Editing a nanobody against the YHS domain protein of Thiohalocapsa halophila

The nanobody covers a largely hydrophobic surface where strands meet helices, bordered by acidic side chains and exposed backbone. It belongs to the YHS domain-containing (seleno)protein of Thiohalocapsa halophila. All structures and binding effects here are computed, and confirming them would take experiments.

Target sequence: MSRKPLASTLLWAVLILTAPLTVQPEVTTPGDAAPAIGGYSPVSYFTVGRPEKGSPRYTGTHEGKVYWLTSAEQVQRFEADPDTYAPVFPDHCPYSLSLGRSVAIDPRNFLIMGDNLLLFHASAEMDTIARELEAEGPDKMLDRARSNLMRMRF

Starting nanobody: QVQLQESGGGLVQPGGSLRLSCAASGFTFSNYNMGWFRQAPGKEREFVAASNAVDGSTNYADSVKGRFTISTDNAKNTVYLQMNSLNSGDTAVYYCAARLPLRTGDGRDLTYEYWGQGTQVTVSS

Predicted starting complex, target first:
């Protein structure tokens, strides 16, 4: 008689346990996916004025991209204000986009303009890029870059 | 159109002081590195002072360090050069200049794109 009540209790437990047959999806760590902007910290441009390599141990996400940071403090800074720290165009040189071309960035070529981080494609072209930005105005170049990027995606 | 206009030059005695001003228009002043350069007769133009638009840091030529101070007033779109303890070696045409604070991965300095017409400073007894 005592085994049947225990079996009934075990049957209740088994019924509860059938619910936890969950296959947890394999979680990829930040180090498994390529980071945005070649793993350079988007925060270091503002805090120390130069490009610094981040670590896969310290990550932040923004608009579907994973950024590497140099420290837990930088992660906190990034998460508090990602729109300021994240580059305006994380995948493409905005000057090249404004000309209708998609060219990858080199994170060592940069401009901070107000709250905007801009990354450019080649050190050898930076004098030309500077002159063209100054002649047209950076805001007009950015607007054209945004428009061209949208046309390229659609 | 971009314009840089220097003022405040003139004749001054050794040990005296002058303050140069450079009024800027045609670009967003607070986004630009501002610099002062000078050129004495028969010599090449040389760097004097610069202000970094991003972090506000300043840099000076060794020959003027401690005597000259660069400053900016974003509300007036104006950069200043306070020149103290002037000597005959400071006699030159002084130019203000501007460039975007672009940084390159190869470490080279970009050229200044905008230049003023210059103002004469003459130090003579």

Numbering is sequential along each chain, with no antibody scheme. CDR3 makes most of the starting interface: its Leu100, Leu102 and Leu110 lie against the target, Arg103 and Gly105 pair with target backbone, and binder Arg108 forms a salt bridge with target Asp127. Every edit is in the binder, and each mutant is built on and compared with the best design so far, called the reference.

1. Against the reference, p.Leu100Tyr + p.Leu110Phe + p.Thr111Asp loses heavily on predicted affinity. Binder Leu100 originally rests on target Leu133 and Glu134, Leu110 on target Met126 and Asp127, and Thr111 grazes that aspartate. The mutant has no reliable pose, so crowding by the rings and repulsion between acids are only possible explanations.

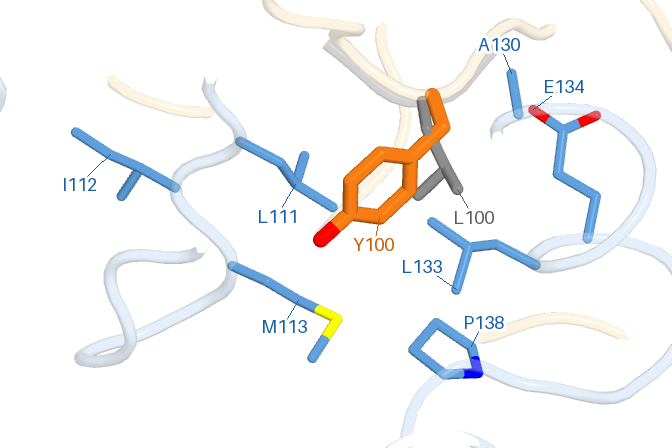
Binder p.Leu100Tyr near target Leu133 and Glu134, with the old side chain gray, the new one orange and target residues blue. These views use one predicted model apiece and draw its polar contacts as dashes; a bond that most other predictions lack is treated as absent in the text.

2. Scoring of p.Arg103Gly places its predicted binding far below the reference. The arginine lies against target Phe110, pairs with its backbone and hydrogen-bonds to the backbone of target Gly49. With glycine, no dependable pose emerges, plausibly because packing is lost and the loop loosens.

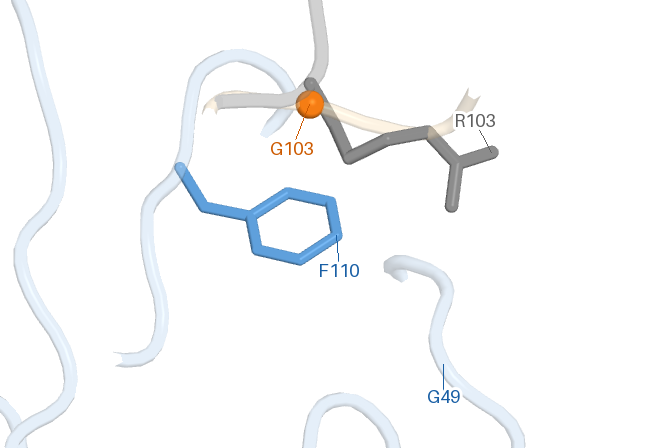
Binder p.Arg103Gly beside target Gly49 and Phe110.

3. Under p.Ala53Ser + p.Tyr112Leu, predicted affinity goes up. Binder Tyr112 has no stable contact, whereas leucine nestles among target Ala130, Leu133, Glu134 and Pro138. Binder Tyr32 gains a hydrogen bond to target Asp139, while Leu100 lets go of target Leu133 and Glu134. Position 53 makes no lasting contact either way, so the leucine is the likelier cause, though it is not tested alone. Both edits carry forward.

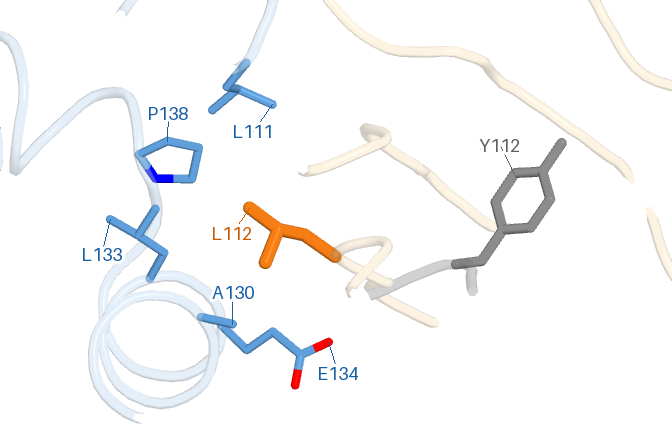
Binder p.Tyr112Leu among target Ala130, Leu133, Glu134 and Pro138.

4. Checked in silico, p.Phe27Trp + p.Arg103Gly looks like a downgrade. The tryptophan reaches target Met113 and Pro138, but the pose shifts and binder Asn31 and Tyr32 lose contacts. Gly103 keeps the backbone bond to target Phe110 without the packing, suggesting that this bond cannot replace the side chain.

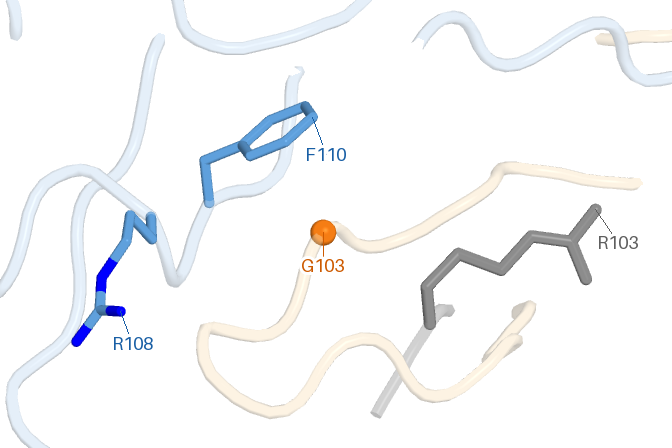
Binder p.Arg103Gly with target Arg108 and Phe110.

5. Against the reference, p.Arg103Glu loses badly on predicted affinity. The arginine's contact with target Phe110 gives way to an uncertain pose. Glutamate is shorter and oppositely charged, and either difference could be responsible.

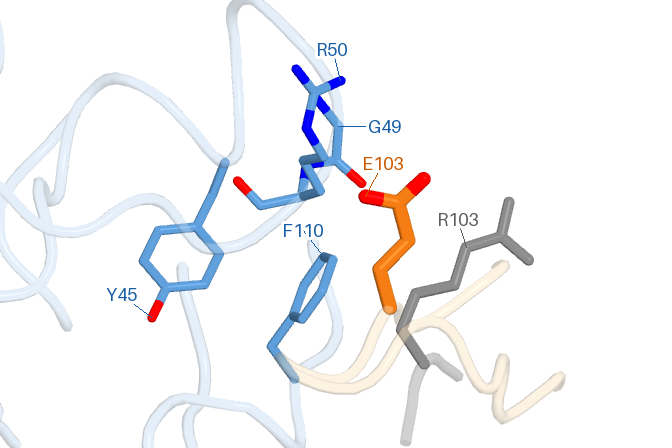
Binder p.Arg103Glu near target Tyr45, Gly49, Arg50 and Phe110.

6. Modelling puts p.Leu100Tyr + p.Arg103Leu + p.Asp106Glu far below the reference. The original residues touch target Leu111, Phe110 and Ser123 respectively, and the mutant cannot be placed reliably. Losing the arginine may be enough to explain this, but the other edits could contribute.

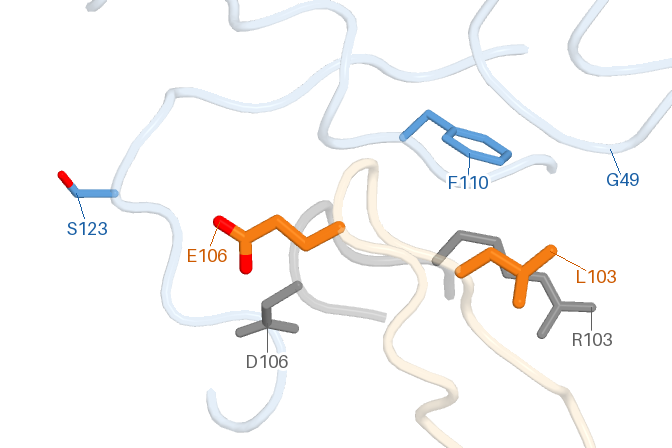
Binder p.Arg103Leu + p.Asp106Glu with target Gly49, Phe110 and Ser123.

7. Under p.Tyr32Arg + p.Leu112Phe + p.Tyr114Asp, expected affinity drops sharply. In a shifted pose, binder Arg32 forms a salt bridge with target Asp139 but lacks the tyrosine's packing against target Pro138. Phe112 keeps the leucine's partners. Asp114 loses the tyrosine's hold on target Leu133 and Glu134, perhaps repelled by the glutamate.

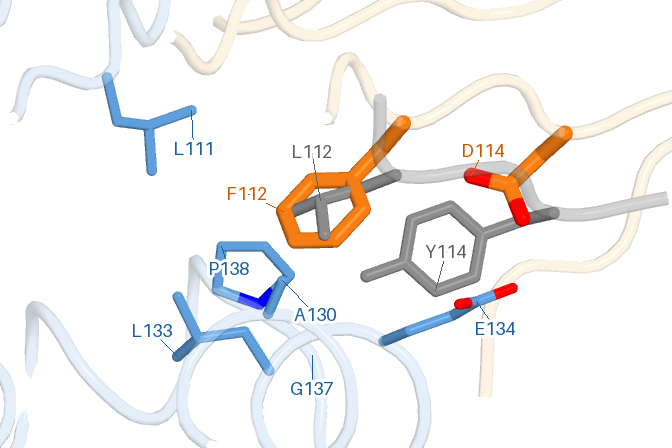
Binder p.Leu112Phe + p.Tyr114Asp near target Ala130, Leu133, Glu134 and Pro138.

8. In silico, p.Arg103Phe + p.Leu112Tyr looks like a major downgrade. It removes the arginine from target Phe110 and the leucine from the helix around target Leu133. No trustworthy pose remains to show whether either ring finds a partner.

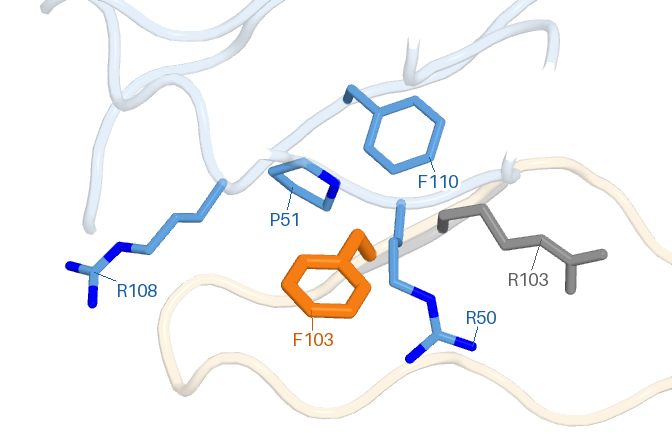
Binder p.Arg103Phe near target Arg50, Pro51, Arg108 and Phe110.

9. Against the reference, p.Glu113Ser wins on predicted affinity. Binder Glu113 bonds to target Glu134 through its backbone, while serine only brushes that residue. No new contact explains the gain, but the two glutamates sit close in the starting design, so relief of charge repulsion is a reasonable inference. The serine is kept.

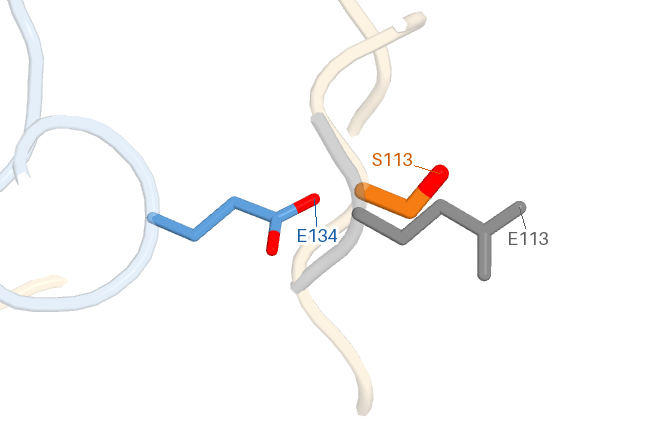
Binder p.Glu113Ser beside target Glu134.

10. Scoring of p.Phe29Val + p.Ser57Thr + p.Pro101Arg places its predicted binding above the reference. Positions 29 and 57 have no persistent target contact before or after. Binder Pro101 has a backbone bond with target Ile112, whereas arginine merely skims target Phe110 and Leu111. Binder Tyr32 gains packing against target Met113, but the contacts do not clearly explain the improvement. All three edits enter the reference.

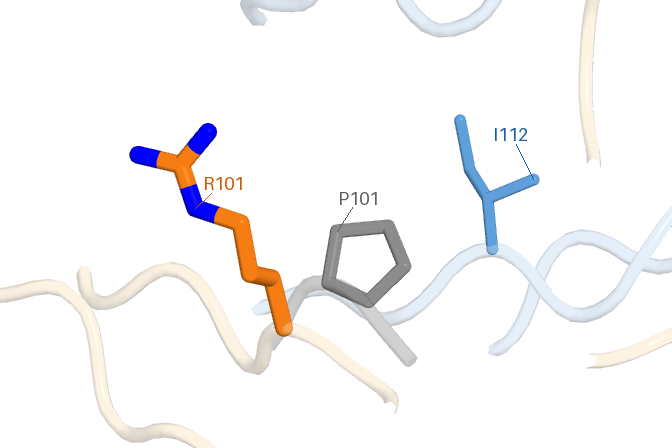
Binder p.Pro101Arg beside target Ile112.

11. Under p.Asn31Ser + p.Leu100Phe + p.Asp106Thr, computed affinity falls steeply. Binder Ser31 retains the backbone bond to target Gly114 but no longer lies against target Met113. Phe100 also leaves that methionine, touching target Leu133 instead, and Thr106 loses a faint contact with target Ser123. Reduced packing around the methionine may be the main cost.

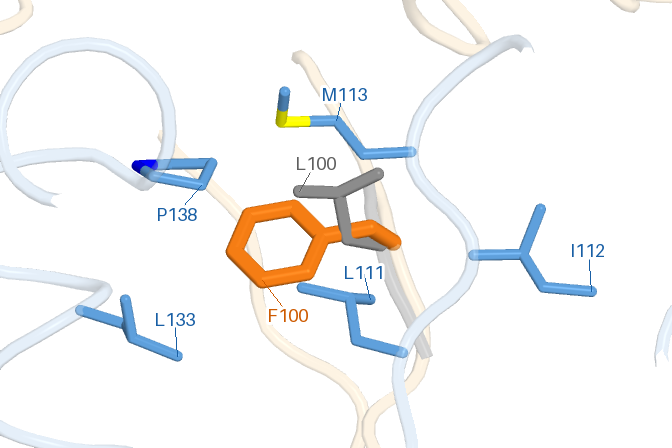
Binder p.Leu100Phe among target Leu111, Met113, Leu133 and Pro138.

12. Checked in silico, p.Tyr32Met + p.Ser53Arg looks like a severe downgrade. Binder Arg53 turns a glancing contact with target Gly114 into a hydrogen bond and adds a salt bridge to target Asp115. Met32, however, loses the tyrosine's contacts with target Met113, Pro138 and Asp139. Those losses seem to outweigh the added polar contacts.

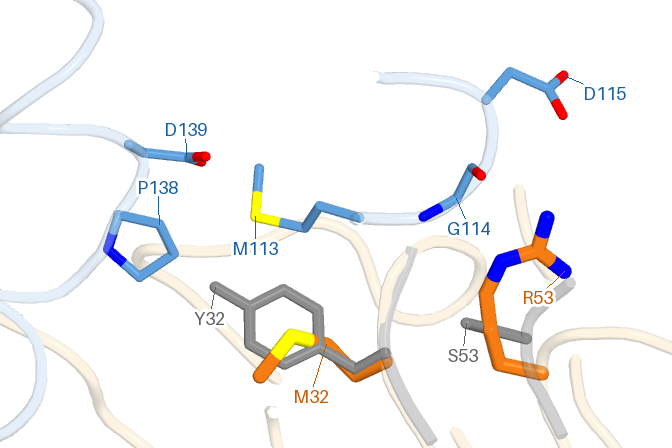
Binder p.Tyr32Met + p.Ser53Arg with target Met113, Gly114, Asp115, Pro138 and Asp139.

13. Against the reference, p.Asp109Val ties on predicted affinity. Neither side chain engages the target steadily. Binder Arg103 loses its bond to target Gly49, which the current reference has, at no apparent cost. The edit is not kept.

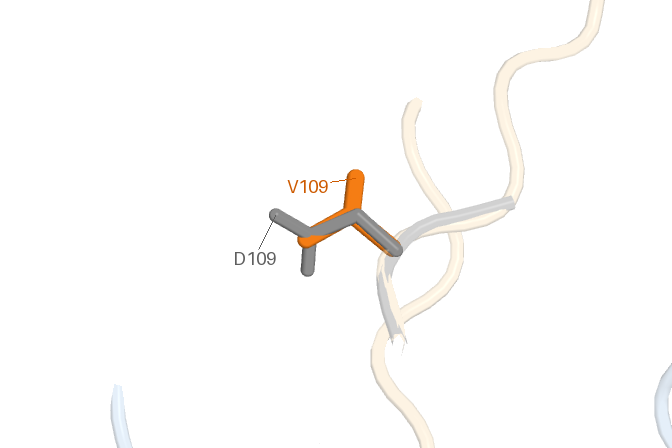
Binder p.Asp109Val, with no target residue close enough to draw.

14. Modelling places p.Gly26Ser + p.Phe27Val about level with the reference. Both positions only graze target Asp139 before and after, consistent with a tolerant rim. The reference stays unchanged.

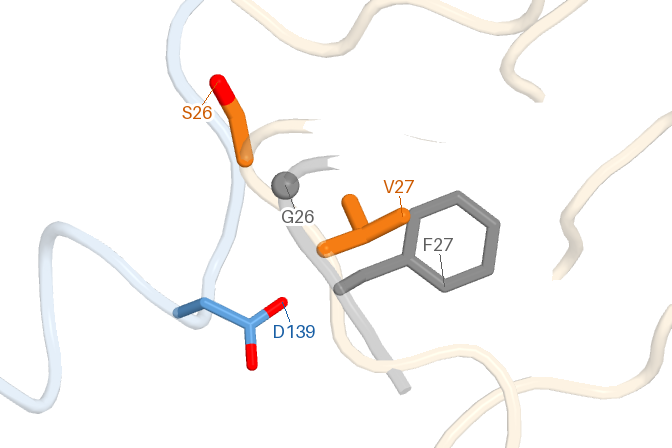
Binder p.Gly26Ser + p.Phe27Val near target Asp139.

15. Under p.Gly105Asp + p.Ser113Val + p.Tyr114Arg, predicted affinity goes far down. Binder Asp105 gains a salt bridge with target Arg108 but loses the glycine's bond to target Asn109. Val113 lacks the backbone bond that serine now makes to target Glu134. Arg114 bonds to that glutamate's backbone, giving up the tyrosine's packing there and its bond to target Leu133. Any of these losses could matter.

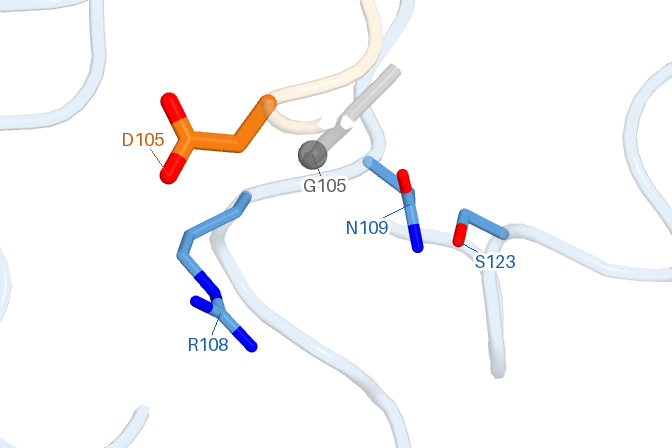
Binder p.Gly105Asp near target Arg108, Asn109 and Ser123.

16. In silico, p.Arg103Tyr + p.Gly105Ala + p.Leu112Tyr looks like a large downgrade. The original residues engage target Phe110, the adjoining loop and the helix at target Ala130 and Leu133. The mutant finds no convincing pose, so the effects cannot be separated.

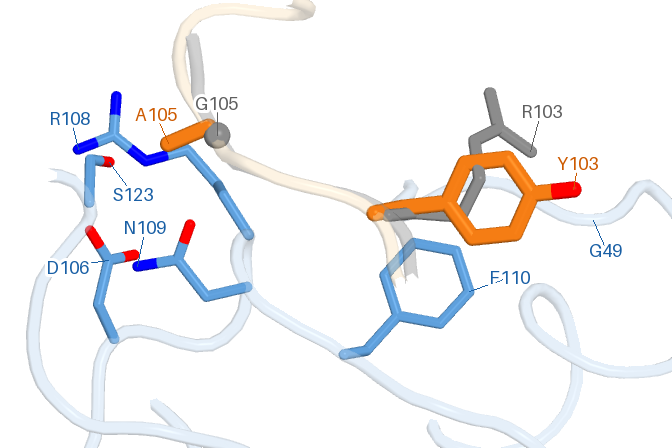
Binder p.Arg103Tyr + p.Gly105Ala with target Gly49, Arg108, Asn109 and Phe110.

The best design is mutant 10, which has a confidently modelled interface and is predicted to bind far better than the start. It carries p.Phe29Val + p.Ala53Ser + p.Ser57Thr + p.Pro101Arg + p.Tyr112Leu + p.Glu113Ser.

Final nanobody: QVQLQESGGGLVQPGGSLRLSCAASGFTVSNYNMGWFRQAPGKEREFVAASNSVDGTTNYADSVKGRFTISTDNAKNTVYLQMNSLNSGDTAVYYCAARLRLRTGDGRDLTLSYWGQGTQVTVSS

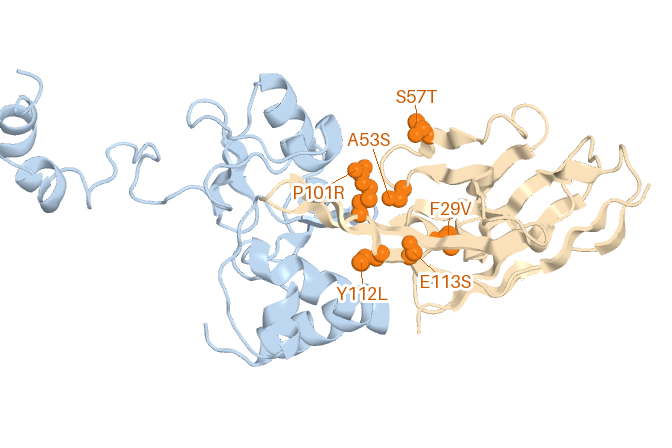
The final complex, with the target pale blue, the binder pale orange and side chains that differ from the start as orange spheres.

For this target, the predictions favor an aliphatic core: binder leucines at 100, 102, 110 and 112 covering target Leu111, Met113, Met126, Ala130 and Leu133. Beside it, they favor arginine at 103 against target Phe110, with glycine at 105 pairing with the neighboring backbone and binder Arg108 meeting target Asp127. Binder tyrosines at 32 and 114 supply both packing and hydrogen bonds, and small, neutral serine at 113 is preferred to glutamate near target Glu134.

The clearest thing to avoid is replacing binder Arg103. Mutants with an aromatic residue at 100, or without either tyrosine, also have much weaker predicted binding, although those edits always come with others. New salt bridges do not rescue the mutants here that give up existing packing.